# Antibody Fv design against the ribonuclease P protein component

The target was the protein component of ribonuclease P, the enzyme that trims precursor tRNAs, from the Terrabacteria group. The binding site combined a helical surface with the loop ending the sequence shown.

Target sequence: MNKQYRVKRNEDIEAILKKKDSYSNKYFVVYKKENHEANNFRYAISVGKKIGNAVIRNKVKRQLRSAIDSILLPTSKMDVFVVAKKSILDISYAEMVKQLIYMFNKLNIENKGAKL

Starting Fv: VH: EVQLQESGPSLVKPSQTLSLTCSVTGDSITSGYWSWIRKFPGNKLEYMGYINYGGSTYYHPSLKSRISITRDTSKNQYYLQLNSVTTEDTATYYCASLTRDVWGAGTTVTVSS VL: DIVLTQSPATLSVTPGDSVSLSCRASQSLNVFFHWYQQKSHESPRLLIKYIDDRESGIPSRFSGSGSGTDFTLSINSVETEDFGMYFCQQTKNFPFTFGGGTKLEIK

Predicted structure:
Amino acid sequence: MNKQYRVKRNEDIEAILKKKDSYSNKYFVVYKKENHEANNFRYAISVGKKIGNAVIRNKVKRQLRSAIDSILLPTSKMDVFVVAKKSILDISYAEMVKQLIYMFNKLNIENKGAKL
Amino acid sequence: EVQLQESGPSLVKPSQTLSLTCSVTGDSITSGYWSWIRKFPGNKLEYMGYINYGGSTYYHPSLKSRISITRDTSKNQYYLQLNSVTTEDTATYYCASLTRDVWGAGTTVTVSS
Amino acid sequence: DIVLTQSPATLSVTPGDSVSLSCRASQSLNVFFHWYQQKSHESPRLLIKYIDDRESGIPSRFSGSGSGTDFTLSINSVETEDFGMYFCQQTKNFPFTFGGGTKLEIK
Repeated sequence: MNKQYRVKRNEDIEAILKKKDSYSNKYFVVYKKENHEANNFRYAISVGKKIGNAVIRNKVKRQLRSAIDSILLPTSKMDVFVVAKKSILDISYAEMVKQLIYMFNKLNIENKGAKL
Repeated sequence: EVQLQESGPSLVKPSQTLSLTCSVTGDSITSGYWSWIRKFPGNKLEYMGYINYGGSTYYHPSLKSRISITRDTSKNQYYLQLNSVTTEDTATYYCASLTRDVWGAGTTVTVSS
Repeated sequence: DIVLTQSPATLSVTPGDSVSLSCRASQSLNVFFHWYQQKSHESPRLLIKYIDDRESGIPSRFSGSGSGTDFTLSINSVETEDFGMYFCQQTKNFPFTFGGGTKLEIK
């Protein structure tokens, strides 16, 4: 994934959370905030210590980044924050991609899966 | 629920413009993605293009010089224009919101002199 | 453009037979692969999305499988209402494309 799509600053993550525009399922919580100042889609992920040890968490982070990268639309003006839940360990990468499409659709986040 | 219905002429002469209307009920066209798809004689399907919730359009590259998809949000309708038609544009035209799995009934358009 | 090649072009079967329809893509599709059915004088309808997710209201005798470039629609014990055209679709890259179709007909 190109790092230009990453939200890095804590202030930016807090702004997404304060918007309180979110949806949760068994596998993750997705927060969004429309960002008219940015010219591209941006995202951050959180994989907490409850998920597992550092090896497990790094694997989940890598999978989530790849999954989001596979569905994002670069020109969308949206900031998104994805928080993993422990049940994410119970699904395959393909299922993770499908669940993210479902969540993005629920939140009206433009993505490749919204366009059949 | 959500319903789509195509309307327009069934016969168009070569070199003219094909114009079709999709009337949408049960949902707003300012939400989601709204497509035009056609089926040629011989059962070949072509995804012609779509208009998204914000009014941005995306067209099949082979049609880009001739196609226009527009909308009127106050009427909850979106439109297809295909310029400079030939007999090879003879097809059944569908409007669709595929994420919702909703298709219009289709309208057969014949291009003939 | 991503090319989808469906085979066979026609399947002639007796109700009760089980069949498999094949679709091959010119490049890997991740999960962005779907199956549609179109019966005579009807609009297409979505059967299966994202390789193997059966759409609501679609009978359990329909199932999808595959990965990468090779995908299969299986119909277990064909019923008379299943005869018609079947199309695969990719939505990985625009323009989205359909396969050429498989006609399922009564023998």

All structures and all rises and falls in binding came from computation, and none was checked by experiment. Binder residues carry H: (heavy chain) or L: (light chain), and target residues have no prefix. Numbering is sequential along each chain rather than by an antibody scheme.

Initially, the light chain covered Ala94, Val97, Lys98 and Ile101 on the helical surface, while both chains met the terminal loop between Glu110 and Leu116. Each variant was made from the incumbent, the best design up to that point.

## H:N52F, H:Y53F and H:Y58R

All three swaps lay in CDR-H2, where H:Asn52 grazed Glu110, H:Tyr53 hydrogen-bonded to it and H:Tyr58 had no stable contact. Computed binding went up, and the variant became the incumbent.

Both phenylalanines rested against Asn108, H:Phe52 also met Glu110, and H:Arg58 brushed Leu73 and Glu110. New hydrogen bonds joined H:Tyr50 to Glu110 and H:Tyr33 to the Asn111 backbone, although some packing around Lys115 was lost. Broader aromatic coverage of the loop may have helped, but no swap was isolated.

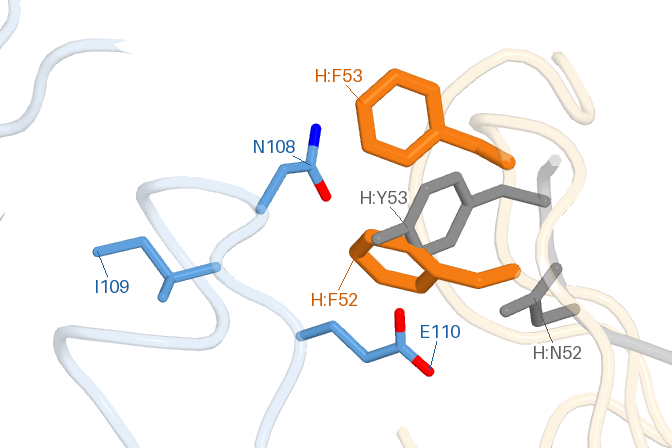
H:N52F and H:Y53F beside Asn108, Ile109 and Glu110, with old side chains gray, new ones orange and target residues blue. Only one of the repeated predictions is pictured each time, with dashes for its possible hydrogen bonds; the description keeps to bonds found in a majority of the models.

## H:Y50D, H:D101N and L:D53F

H:Tyr50 had hydrogen-bonded to Glu110 and touched Leu116, H:Asp101 had skimmed Lys115, and L:Asp53 had formed a salt bridge with Lys98. Predicted binding was greatly reduced.

The complex could not be modelled reliably. Aspartate at H:50 may have repelled Glu110, while phenylalanine at L:53 offered Lys98 no countercharge.

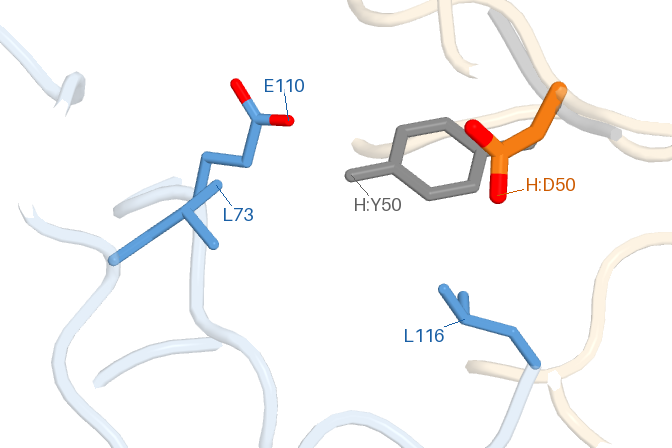
H:Y50D laid onto the incumbent's pose, near Leu73, Glu110 and Leu116.

## H:F52I, L:D53V and L:K92I

Branched aliphatic residues replaced H:Phe52, which lay against Asn108 and Glu110, L:Asp53, which paired with Lys98, and L:Lys92, which grazed Lys112. Computed binding went down sharply.

No dependable placement emerged. Losing the ring or the salt bridge could have been responsible.

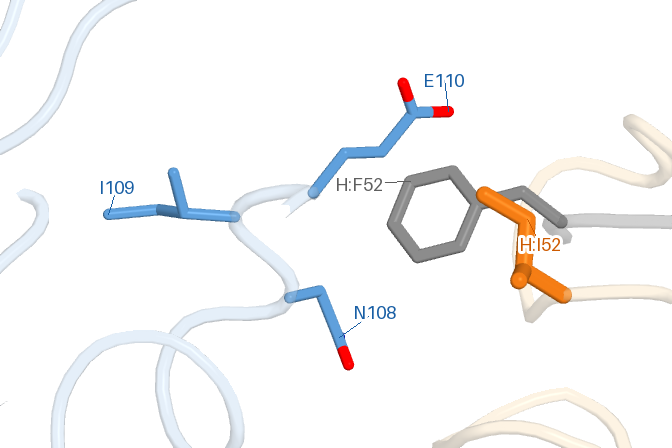
H:F52I next to Asn108, Ile109 and Glu110.

## H:G32I, H:F53L and H:S56D

Asn108 had been touched lightly by H:Gly32 in CDR-H1 and more fully by H:Phe53, while H:Ser56 hydrogen-bonded to Glu110. The swaps brought a large reduction in predicted binding.

None of the new residues kept a stable contact, and several heavy-chain tyrosines lost Leu116, although H:Thr99 gained a bond to the Ala114 backbone. Aspartate was probably a poor substitute for a hydroxyl facing the acidic Glu110.

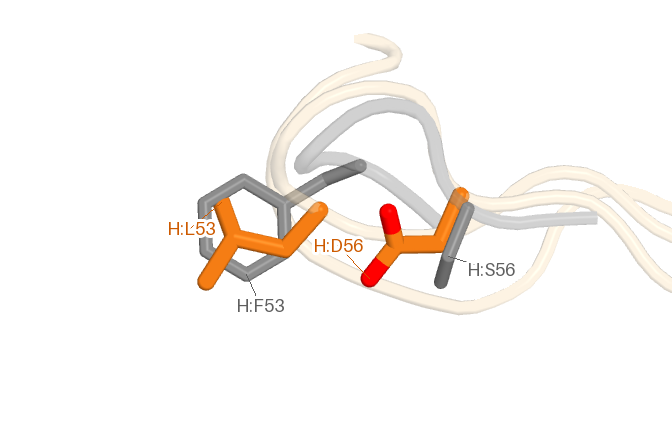
H:F53L and H:S56D, with the old binder laid onto the new pose and no target residue close enough to draw.

## H:F52N, H:L98N and L:E55D

H:Phe52, against Asn108 and Glu110, reverted to asparagine. H:Leu98 in CDR-H3 had touched Leu116 and bonded to Lys115 through its own backbone; L:Glu55 had no lasting contact. Predicted binding was reduced.

H:Asn52 hydrogen-bonded to Glu110, H:Asn98 still met Leu116, and H:Asp101 gained a salt bridge to Lys115. These apparently did not make up for losing the ring, the H:Ser56 bond to Glu110 and some tyrosine packing around Leu116.

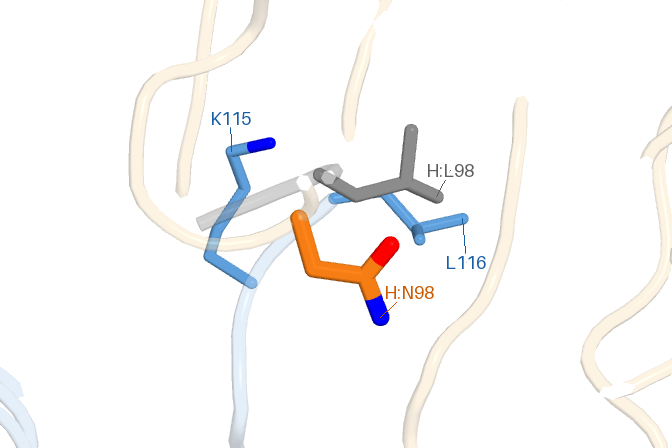
H:L98N beside Lys115 and Leu116.

## H:G32S, H:R58F and L:F32R

H:Gly32 had only brushed Asn108, and H:Arg58 Leu73 and Glu110, whereas L:Phe32 in CDR-L1 sat against Ile71, Val97, Ile101 and Gly113. Computed binding went far down.

The binder's position was uncertain. A charged arginine on that hydrophobic patch was a plausible cause.

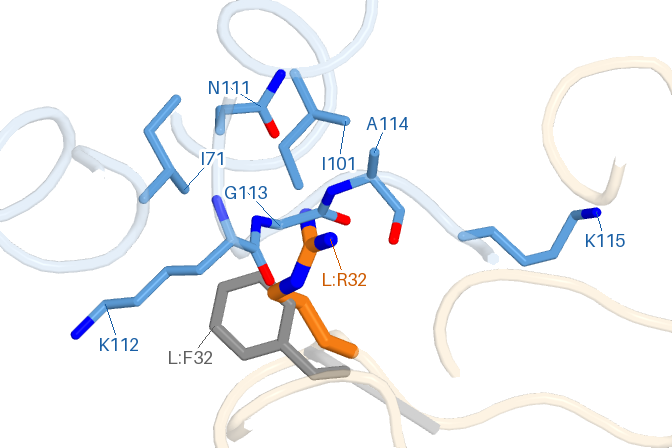
L:F32R laid onto the incumbent's pose, near Ile71, Ile101 and the loop from Asn111 to Lys115.

## H:Y50H, H:R58N and L:F32L

This variant shortened H:Tyr50, a partner of Glu110 and Leu116, the peripheral H:Arg58, and L:Phe32 on the hydrophobic patch. Predicted binding was strongly reduced.

There was no trustworthy complex to inspect. Leucine may have covered the patch less fully, and histidine may have fallen short of Glu110.

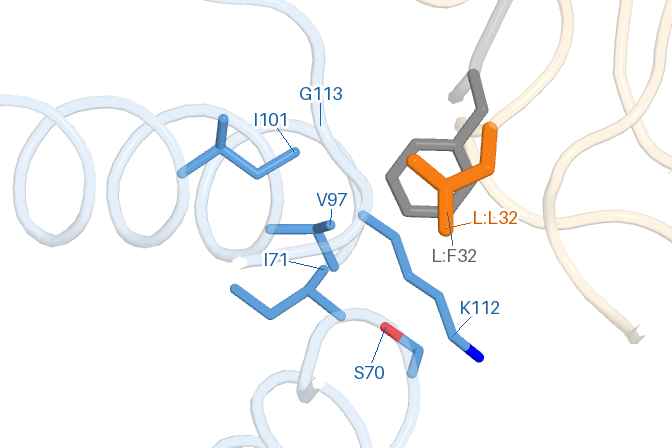
L:F32L among Ile71, Val97, Ile101 and Gly113.

## L:N30V, L:F32R and L:Y50G

L:Asn30 had grazed Ser70 and Tyr93, and L:Phe32 had covered the hydrophobic patch. L:Tyr50 in CDR-L2 had lain along Lys98 and Ile101, hydrogen-bonding to Lys98 and the backbones of Gly113 and Lys115. Computed binding went down steeply.

The Fv could not be placed with confidence. Removing both rings likely stripped away packing that linked the helical surface to the loop.

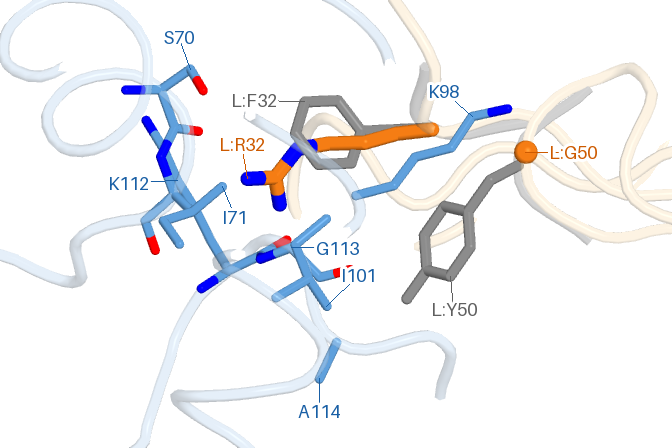
L:F32R and L:Y50G laid onto the incumbent's pose, near Ile71, Lys98, Ile101 and Gly113.

## H:L98N, L:D52N and L:T91S

H:Leu98 had contacted Lys115 and Leu116, L:Asp52 had formed a salt bridge with Lys98, and L:Thr91 in CDR-L3 had skimmed Lys112 through Leu116. Predicted binding was improved, and all three swaps passed into the incumbent.

H:Asn98 added a hydrogen bond to the Lys115 backbone, L:Asn52 hydrogen-bonded to Lys98, and L:Ser91 settled against Lys115. Leu116 traded H:Tyr33 and H:Tyr50 for H:Ile37 and H:Trp103, suggesting a deeper seat between the chains. H:L98N had also appeared in a losing variant, so any benefit from it was either outweighed there or dependent on its companions.

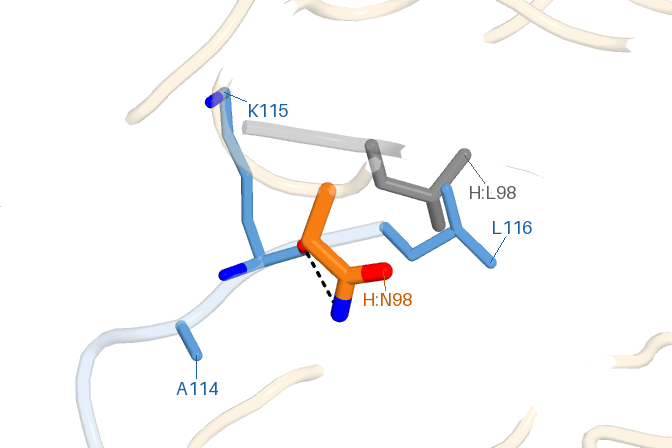
H:L98N with Ala114, Lys115 and Leu116.

## H:F52Y, L:F32W and L:S91V

Larger side chains replaced H:Phe52 (against Asn108 through Glu110), L:Phe32 (against Ser70, Ile71, Ile101 and Gly113) and L:Ser91 (against Lys115). A large reduction in predicted binding followed.

No reliable arrangement was found. Both aromatic positions stayed aromatic, so crowding was a reasonable guess.

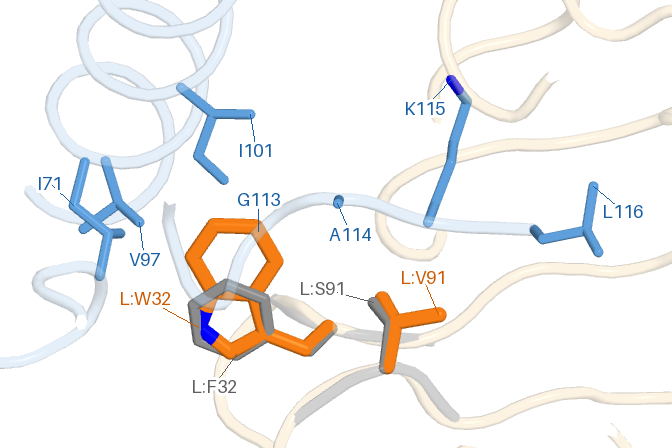
L:F32W and L:S91V laid onto the incumbent's pose, near Ile71, Ile101, Gly113 and Lys115.

## H:G54S, H:R100K and L:R54L

H:Gly54, H:Arg100 and L:Arg54, in CDR-H2, CDR-H3 and CDR-L2 respectively, had no persistent contact with the target. Computed binding went up, making this variant the incumbent.

The replacements made no stable contacts either. Elsewhere, H:Ser35 and H:Asn98 gained hydrogen bonds to the Leu116 backbone, H:Asn98 exchanged some contact with Lys115 for Ala114, and H:Ile37 lost Leu116. The effect may have been indirect; the contacts did not explain how the swaps produced it.

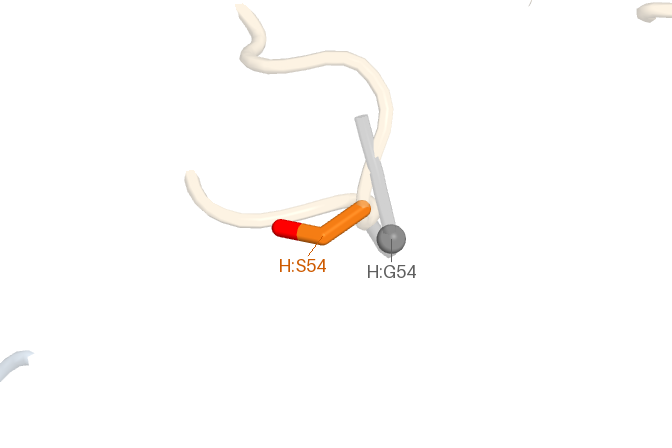
H:G54S, with no target residue near enough to draw.

## H:Y33V, H:S35Y and L:Q89D

Each old residue had hydrogen-bonded to the loop's backbone: H:Tyr33 at Asn111, H:Ser35 at Leu116 and L:Gln89 at Lys115. H:Tyr33 also touched Glu110 and Ala114. Predicted binding was severely reduced.

The modelled complex was unreliable. Valine lacks tyrosine's hydroxyl, and a ring at H:35 may have taken the space Leu116 needed.

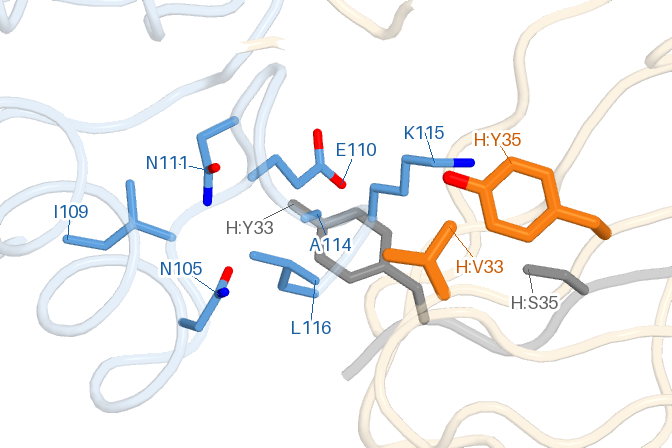
H:Y33V and H:S35Y near Glu110, Asn111, Ala114 and Leu116.

## L:V31E, L:K49E and L:Q89E

Glutamate replaced L:Val31, which met Ala94, Val97 and Lys98, framework residue L:Lys49, which flanked Lys115, and L:Gln89, which bonded to the Lys115 backbone. Computed binding went down by a wide margin.

No clear binding mode remained. Despite the nearby target lysines, the cost of burying carboxylates probably exceeded any attraction.

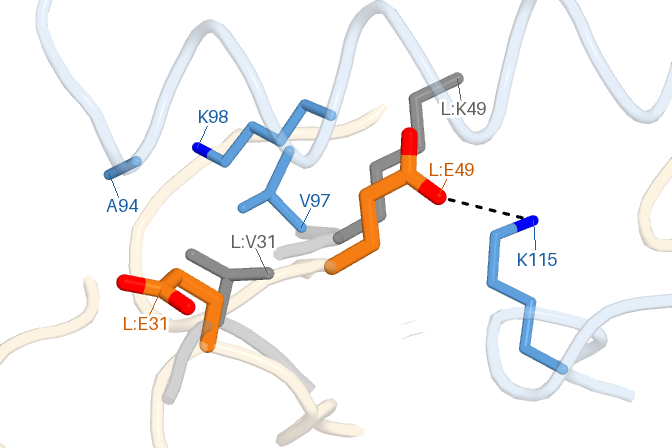
L:V31E and L:K49E with Ala94, Val97, Lys98 and Lys115.

## H:F52Y, L:H34E and L:Q89D

H:Phe52 had rested against Asn108 and Glu110, while L:His34 touched Lys115 and L:Gln89 held its backbone. Predicted binding was much reduced.

The geometry was unresolved. Two acids between the chains may have been poorly tolerated, and aspartate lacks glutamine's hydrogen-bond donor. The added hydroxyl at H:52 could not be judged separately.

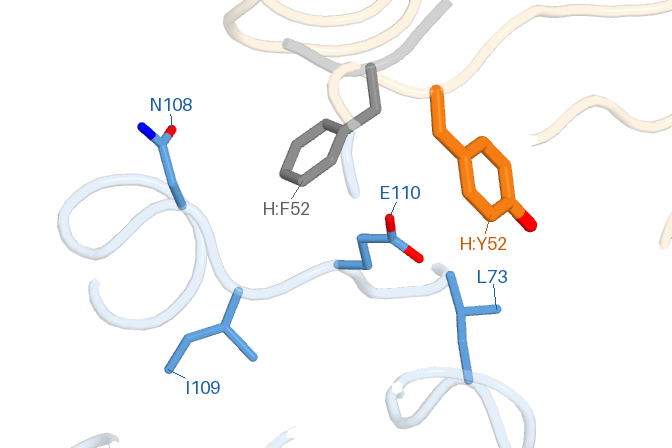
H:F52Y beside Leu73, Asn108, Ile109 and Glu110.

## H:S31Q, H:Y33S and H:F52K

H:Ser31 had brushed Asn108, H:Tyr33 had engaged Glu110, Asn111 and Ala114, and H:Phe52 had covered Asn108 and Glu110. These swaps sent computed binding sharply down.

H:Gln31 and H:Ser33 made no lasting contact, and H:Lys52 only grazed Leu73 and Glu110. H:Tyr50 also lost Glu110, although H:Phe53 reached it. A complementary charge seemed unable to replace the two rings.

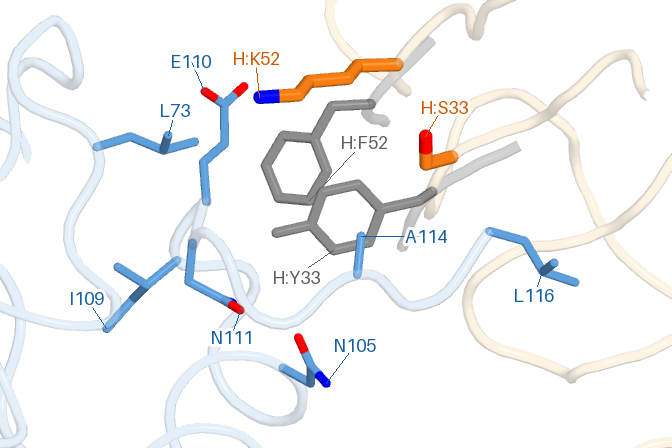
H:Y33S and H:F52K near Leu73, Glu110, Asn111 and Ala114.

## H:Y33I, H:S97T and H:N98F

H:Tyr33 had hydrogen-bonded to Asn111, and H:Ser97 had skimmed Leu116. H:Asn98 had touched Ala114 and bonded to the backbones of Lys115 and Leu116. Predicted binding was greatly reduced.

No convincing placement resulted. Isoleucine and phenylalanine cannot form side-chain hydrogen bonds, which likely left the loop's backbone without partners.

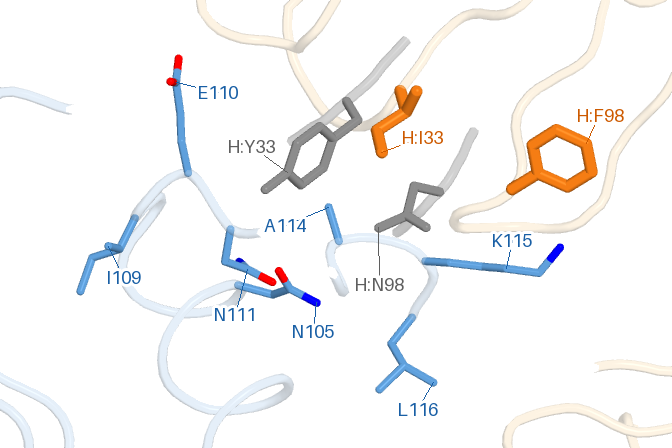
H:N98F and H:Y33I around Glu110, Asn111, Ala114, Lys115 and Leu116.

## H:S56H, H:N98V and H:V102M

H:Ser56 had hydrogen-bonded to Glu110 and H:Asn98 to the end of the loop, while H:Val102 had no stable contact. Computed binding went down.

H:His56 preserved the Glu110 bond, and H:Met102 found no steady partner. H:Val98 lay against Lys115 and Leu116 but hydrogen-bonded only through its backbone, and H:Ser35 and L:Gln89 lost their bonds to the loop. This thinner polar network was the likeliest cost.

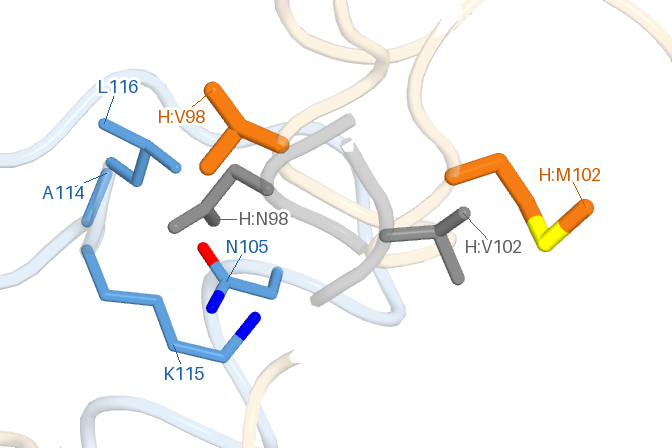
H:N98V and H:V102M with Asn105, Ala114, Lys115 and Leu116.

## H:G32D, H:F52L and H:N98D

The H:Gly32 backbone had bonded to Asn108, H:Phe52 had covered Asn108 and Glu110, and H:Asn98 had held the Lys115 and Leu116 backbones. Predicted binding was heavily reduced.

The binder shifted on the target. H:Asp32 had no stable contact, and H:Leu52 kept only Glu110. H:Asp98 formed a salt bridge with Lys115, but it lost Leu116, as did H:Ser35 and H:Tyr47. The new charge pair apparently could not compensate for a loosened hold on the loop.

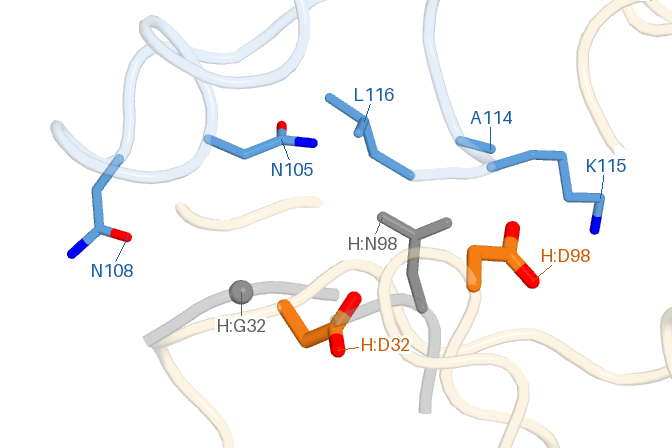
H:N98D and H:G32D near Asn105, Asn108, Ala114, Lys115 and Leu116.

## The final design

The best design was the incumbent established by H:G54S, H:R100K and L:R54L. It also carried H:N52F, H:Y53F, H:Y58R, H:L98N, L:D52N and L:T91S. Its predicted binding was greatly improved over the start, and its interface was modelled with confidence.

Final Fv: VH: EVQLQESGPSLVKPSQTLSLTCSVTGDSITSGYWSWIRKFPGNKLEYMGYIFFSGSTRYHPSLKSRISITRDTSKNQYYLQLNSVTTEDTATYYCASNTKDVWGAGTTVTVSS VL: DIVLTQSPATLSVTPGDSVSLSCRASQSLNVFFHWYQQKSHESPRLLIKYINDLESGIPSRFSGSGSGTDFTLSINSVETEDFGMYFCQQSKNFPFTFGGGTKLEIK

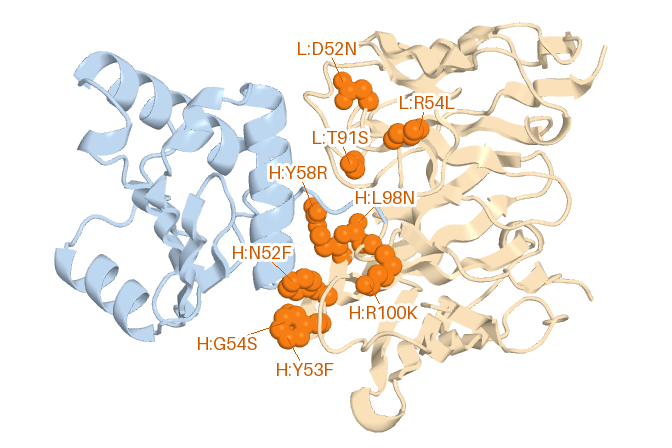
The whole final complex, with the target pale blue, the binder pale orange and side chains that differ from the start as orange spheres.

## What the predictions favored

Because swaps always came in groups, these preferences were inferred from combined outcomes and contacts. On the helical surface, the predictions favored hydrophobic and aromatic cover from L:Val31, L:Phe32 and L:Tyr50, with L:Asp53 and L:Asn52 as polar partners for Lys98. From Asn108 to Asn111, they favored rings at H:33, H:50, H:52 and H:53, with hydrogen-bond donors at H:50 and H:56 facing Glu110 and the H:Tyr33 hydroxyl facing Asn111.

The end of the loop was best served by compact, neutral polar residues that bonded to its backbone: H:Ser35, H:Asn98 and L:Gln89. Leu116 sat among H:Tyr47, H:Ala96, H:Trp103 and L:Tyr36, while Lys115 lay against L:His34, L:Lys49, L:Ser91 and L:Phe96 and paired with H:Asp101.

The predictions disfavored variants that replaced the interface rings, even with similar ones, put charge on the hydrophobic patch, or added acids near Glu110. They also disfavored trading the loop's backbone hydrogen bonds for hydrophobic bulk or for new acids around Lys115.